Side-chain swaps in a minibinder against a proteasome alpha subunit

The target was the proteasome alpha subunit of a Nocardioides species. Its site was a largely helical surface, with hydrophobic side chains set among polar ones and a loop at one edge. The binder had 64 residues.

Target sequence: MSMPFYVSPEQLMKDRADFARKGIARGRSVAAVQYADGILFVSENPSQALHKVSEIYDRIAFAAVGRYNEFENLRIAGVRLADMRGYAYDRRDVTGRGLANAYAQTLGTIFSSGGEKPYEVELFVAEIGDEAAGDQLYRLTYDGQVADEHGFAVMGGAADTVASYLKERYAEGASLTDAVRLAVASLGHTDTEDRVIPADDLEVAVLDRTRSQPRKFARLRPARLEELLGERGPAQHAPEEPADPEPEPPIAPPG

Starting binder: GDDENSEDGYYNRKRRERIAALLLYLFVLQYELEDAENDPDGDEEEIAWLKRMIKEVIRQLAEQ

Folding the sequences together gives this model.
Amino acid sequence: MSMPFYVSPEQLMKDRADFARKGIARGRSVAAVQYADGILFVSENPSQALHKVSEIYDRIAFAAVGRYNEFENLRIAGVRLADMRGYAYDRRDVTGRGLANAYAQTLGTIFSSGGEKPYEVELFVAEIGDEAAGDQLYRLTYDGQVADEHGFAVMGGAADTVASYLKERYAEGASLTDAVRLAVASLGHTDTEDRVIPADDLEVAVLDRTRSQPRKFARLRPARLEELLGERGPAQHAPEEPADPEPEPPIAPPG
Amino acid sequence: GDDENSEDGYYNRKRRERIAALLLYLFVLQYELEDAENDPDGDEEEIAWLKRMIKEVIRQLAEQ
């Protein structure tokens, strides 16, 4: 009975990939959408305490889906690396490409030779330039593969459906208002029905080149979102999450 | 400081990229170890593995 007790090396790596994809698929989608003045990030996230989108540096944002404690470790590590390099060198030496490369190598190492399981995460690393042509969006998968995305990208459990909705409707150079409306509508779009996501259930942030200060990251609060979204039909909260939801964050160490 | 590299070039850039990737991985391992040591149900084999991996990454950084 050697077949039940033997797994080829190829099957072992397939099993690790399937495990990571399954964890990522349980996470709600994050959409990244380039617009006239930067890059918009939107996710349906009823928990406002457990952010999926964050600033790393002046012009650089991080977004993630999957297991919270794992992508939070990656976020903190990336912020630490960026701060260390910006302090030791020039602030302009901290680049989205450099961070994406470091994340990709780390994810690849964890996938191929890390502990008992791969990280169940997918990431965006984004950087805006002085003009739209300089904007960069990288999508990193659990195995360290890097995709150079243009215009928009989606990751998470319903990514294909959301991306198809965006692909049919996306226009370069959209205003923030139009981009927010499109991105939020895409996240509410499913194969069976379209849903109006309450503004309170949205996590929305931008890298906004029009800000006068060096830090281009800003969150859009529900009141501002209501203004941008305008009148919509009756809002409906998401159904309860699947039986295996994203885990609770670990107990944070002191200090 | 950076290694003794005061010269620009292809090999200097690749070394800097490798150092950055090793540092990021080291930070991730350190946070993983912190979490594992603070977990009341912590896995001693995982803790031992993390300590070995941290030691190995530090060794690789010293070779850069």

Every structure and outcome here was computed, and none was checked by experiment. Each mutant was compared with the template, meaning the best design up to that point. At the start, the binder's first helix lay along the target from Leu81 to Tyr119, and its second helix reached the loop at Gly114 and Gly115.

The model said L24T greatly weakened the interface. The binder's Leu24 had nestled among the target's Ala77, Leu81, Ala102 and Tyr103, whereas the mutant could not be placed reliably. Threonine is shorter and more polar, and probably left this hydrophobic patch poorly filled.

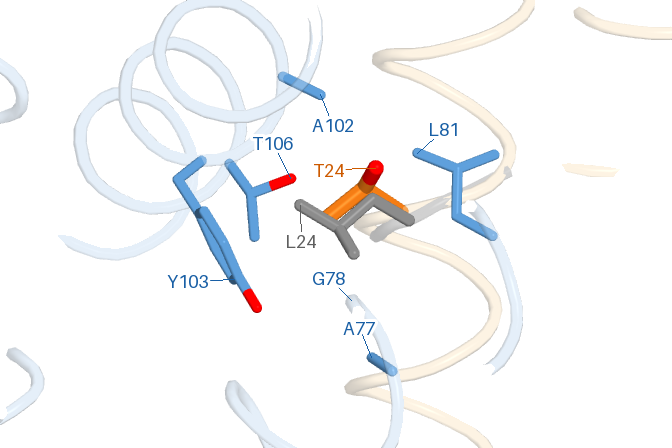
L24T overlaid on the template's pose, with the old side chain gray, the new one orange, and target residues including Ala77, Leu81, Ala102 and Tyr103 blue. Here and below, any dashes link polar atoms that lie close in one sampled model; a bond that most other predictions lack is treated as absent in the text.

D2P was evaluated next, and the predicted effect was neutral. Position 2 lay in a loop at the binder's N terminus, where neither aspartate nor proline kept any contact with the target.

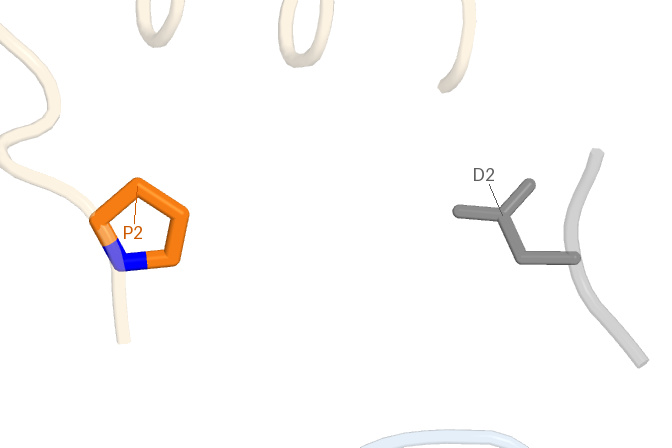
D2P, with the old binder overlaid on the new pose and no target residue near enough to draw.

With L24R in place, the binder was predicted to fall far below the template. Again, leucine's contacts gave way to an uncertain pose. Arginine has length to spare but brings a charge, so the two swaps together suggested a need for nonpolar bulk here.

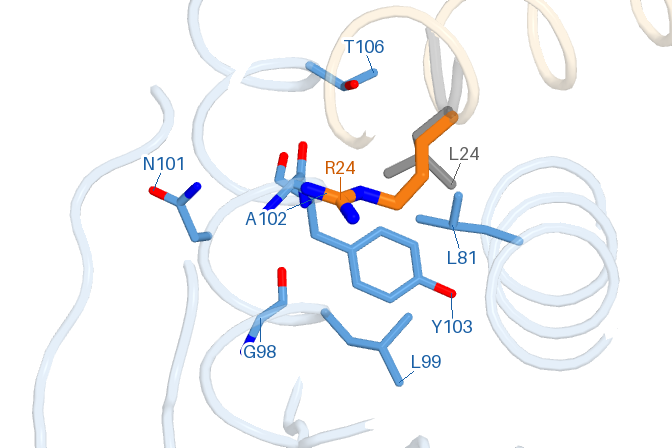
L24R overlaid on the template's pose, near the target's Leu81, Ala102, Tyr103 and Thr106.

According to the model, W49Q left the interface about as good as before. Trp49, in the binder's second helix, had rested against the target's Gly114 and Gly115, while glutamine only grazed Gly115. The ring's contact with this loop apparently contributed little.

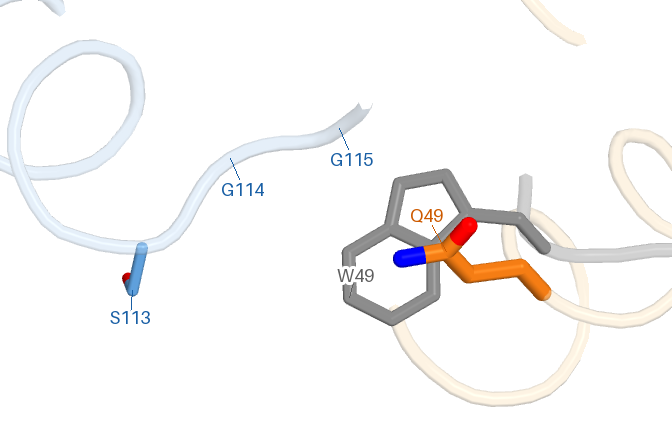
W49Q beside the target's Ser113, Gly114 and Gly115.

For K55A, the computed verdict was neutral. Neither side chain at this position in the second helix held on to the target. Elsewhere, the binder's Tyr25 lost touch with the target's Ile110, at no evident cost.

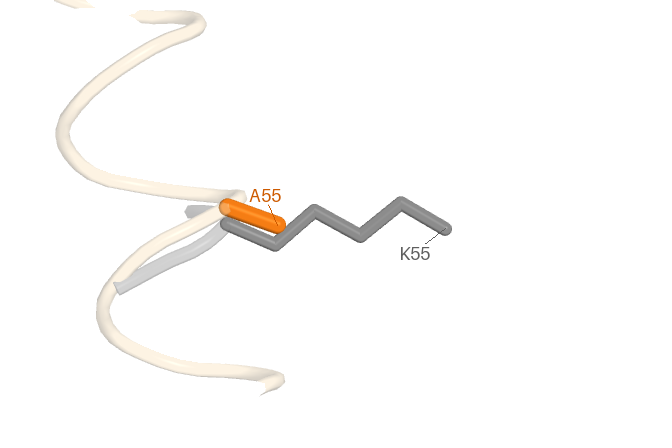
K55A, with no target residue close enough to show.

Carrying Y25T, the binder roughly matched the template in the prediction. Tyr25 had lain against the target's Thr106, Thr109 and Ile110, with a backbone hydrogen bond to Thr106. Threonine kept only Thr106, retaining that bond and adding another through its side chain. Nearby, the binder's Ala20, Ala21 and Val28 gained contacts, while its Gln30 lost a hydrogen bond to the target's Arg80 and its Trp49 left Gly114. Gains and losses may have balanced.

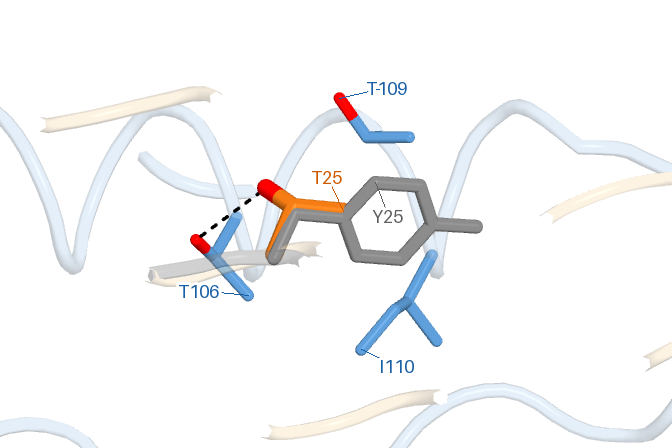
Y25T with the target's Thr106, Thr109 and Ile110.

The model found that D2S made little difference. Like aspartate and proline, serine formed no lasting target contact from this terminal loop.

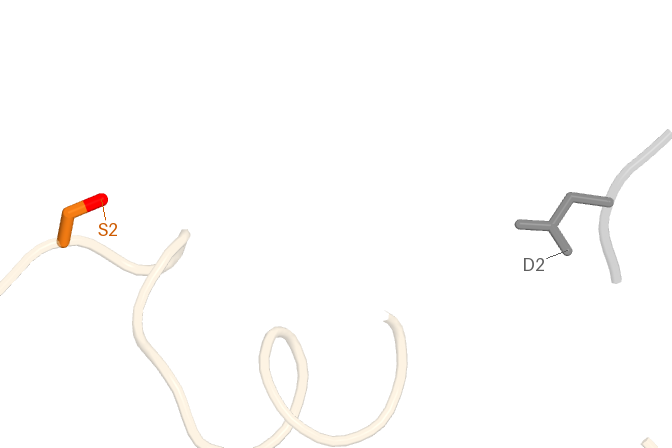
D2S, with the old binder superimposed on the new pose and no target residue in range.

When A21D was assessed, the prediction was strongly unfavorable. The binder's Ala21 had sat against the target's Gln105, and the mutant yielded no dependable pose. A larger, charged side chain was probably hard to accommodate where the helices came close together.

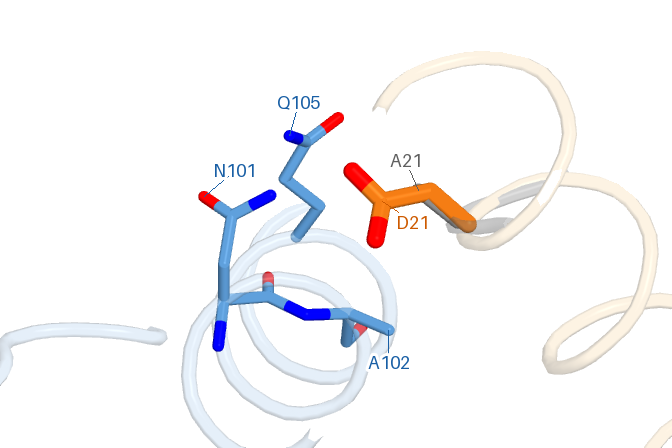
A21D overlaid on the template's pose, beside the target's Asn101, Ala102 and Gln105.

With D35Q, the binder was predicted to outperform the template. Asp35, in the first helix, had only brushed the target's Asn73, and glutamine made no steady contact in this model. The binder's Gln30 also lost its bond to Arg80, and its Tyr31 lost contact with Ala77. Removing a charge or favoring the helix might have helped, but the contacts did not explain the gain. This mutant became the template.

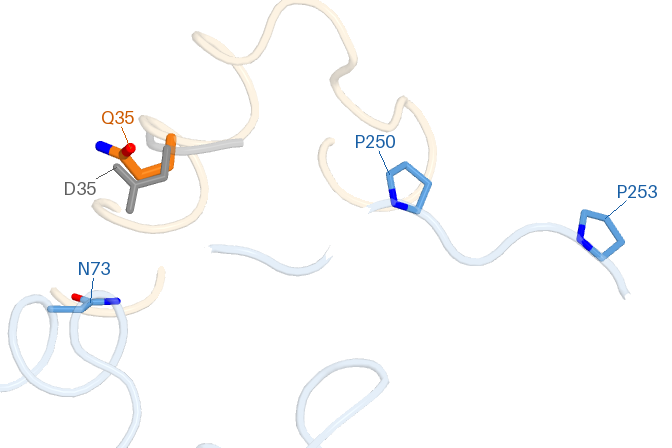
D35Q with the target's Asn73, Pro250 and Pro253.

On this template, the model said K55A again left the interface essentially intact. Position 55 still made no stable contact. The binder's Gln30 regained its bond to the target's Arg80, while at the target's Arg97, both a salt bridge from the binder's Glu17 and a like-charge approach by its Arg13 disappeared.

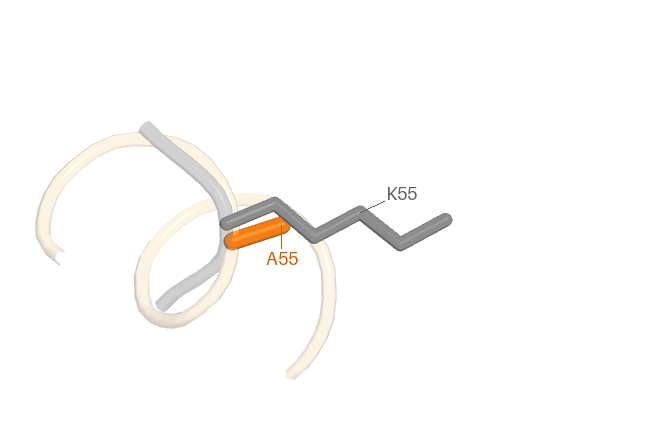
K55A on the D35Q template, with no target residue near enough to draw.

V28T was evaluated, and the computed call was heavily unfavorable. In the template, the binder's Val28 lightly touched the target's Asn73, Leu74, Ala77, Thr106, Ile110 and Tyr119. Threonine settled against Tyr119, and the changes at Arg80 and Arg97 matched those of the preceding, neutral mutant. Since threonine is nearly valine's shape, the likely cost was a hydroxyl in mostly hydrophobic surroundings.

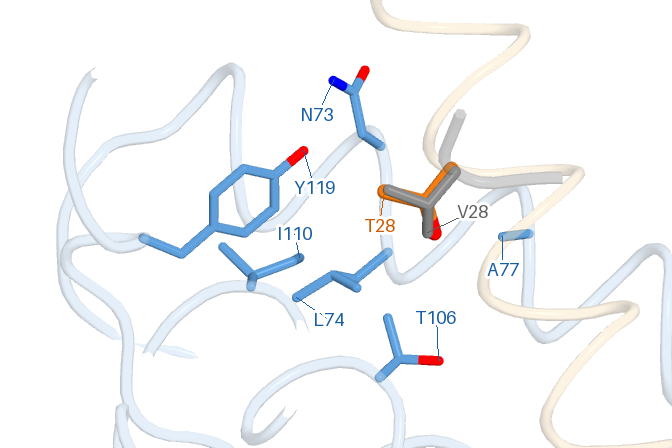
V28T among the target's Asn73, Leu74, Ala77, Thr106, Ile110 and Tyr119.

With V28A in place, the binder fell well short of the template in the model. Alanine still grazed the target's Asn73, Leu74 and Ala77 but no longer reached Thr106, Ile110 or Tyr119. New contacts to Thr106 from the binder's Ala21 and Leu24 did not make up the difference. Both valine's size and its nonpolar character seemed to matter, despite its light contacts.

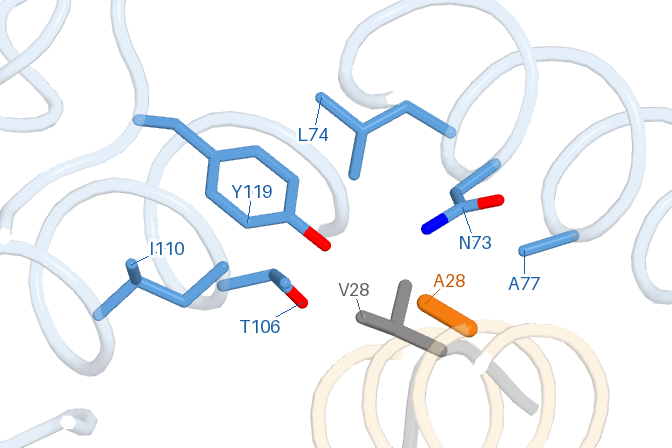
V28A among the target's Asn73, Leu74, Ala77, Thr106, Ile110 and Tyr119.

The model indicated that R16L changed little. The binder's Arg16 had skimmed the target's Arg85, and leucine skimmed Tyr89 instead, while Gln30 recovered its bond to Arg80. This position was probably too peripheral for charge to count.

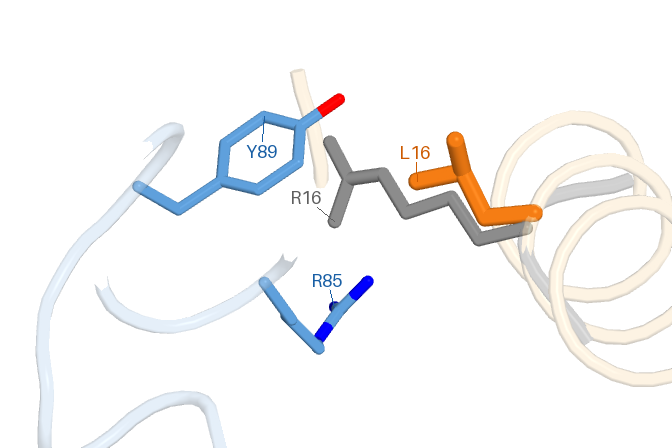
R16L near the target's Arg85 and Tyr89.

For Y25V, the predicted effect was sharply unfavorable. The binder's Tyr25 had leaned on the target's Thr106 and Thr109, and with valine the pose became uncertain. Similarly sized threonine had been tolerated, perhaps because its hydrogen bond compensated for the missing ring, which valine could not do. The two were tested on different templates, however, so that reading remained tentative.

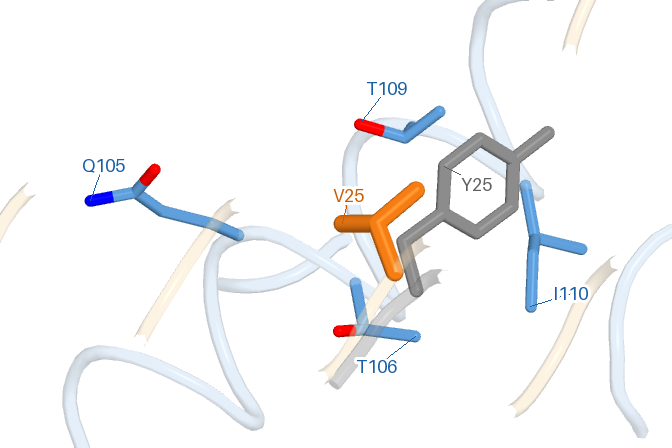
Y25V with the target's Gln105, Thr106, Thr109 and Ile110.

With Y31L, the binder was computed to surpass the template. Tyrosine and leucine both lay against the target's Asn73 and Ile76, so the contacts alone did not account for the improvement. Leucine may have fitted Ile76 more neatly or steadied the helix. The swap was kept.

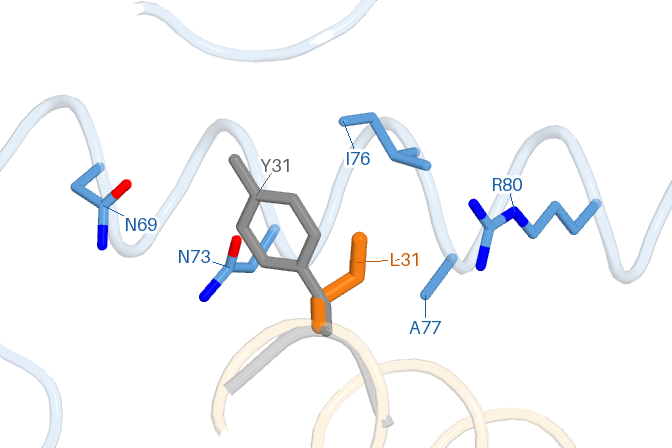
Y31L with the target's Asn69, Asn73, Ile76, Ala77 and Arg80.

The best design overall was therefore D35Q/Y31L, predicted to be far better than the start and modelled with a confident interface. In this final model, the binder's Gln35 formed hydrogen bonds to the target's Asn69 and Asn73, which had not been seen when the swap was introduced.

Final binder: GDDENSEDGYYNRKRRERIAALLLYLFVLQLELEQAENDPDGDEEEIAWLKRMIKEVIRQLAEQ

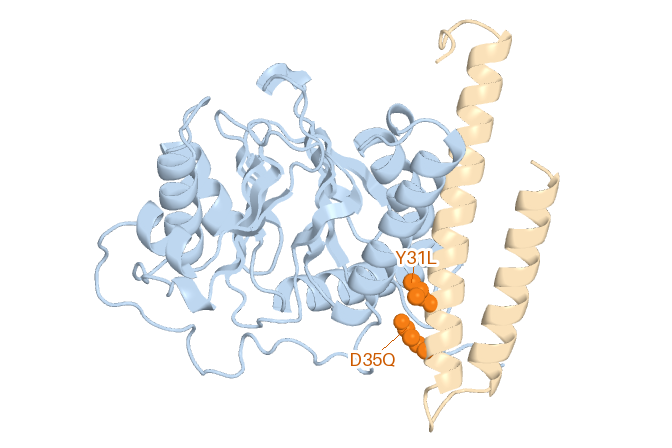
The final complex, with the target pale blue, the binder pale orange and the swapped side chains, Leu31 and Gln35, as orange spheres.

For this target, the predictions favored a helix with a hydrophobic face. On the binder, they favored leucine at 24 against the target's Ala77, Leu81, Ala102 and Tyr103, valine at 28 near Tyr119, and a small alanine at 21 against Gln105. Position 25 accepted tyrosine or, on the starting design, a hydrogen-bonding threonine beside Thr106. Further along, leucine was preferred to tyrosine at 31, and neutral glutamine to aspartate at 35. The binder's Ala20, Leu23 and Phe27 also covered the target's Leu81, and its Glu32 hydrogen-bonded to Tyr119, though none of these was varied.

Binder positions 2, 16, 49 and 55 tolerated the swaps tried. What the predictions argued against was charge at 21 or 24, threonine at 24 or 28, shrinking 28 to alanine, and valine at 25.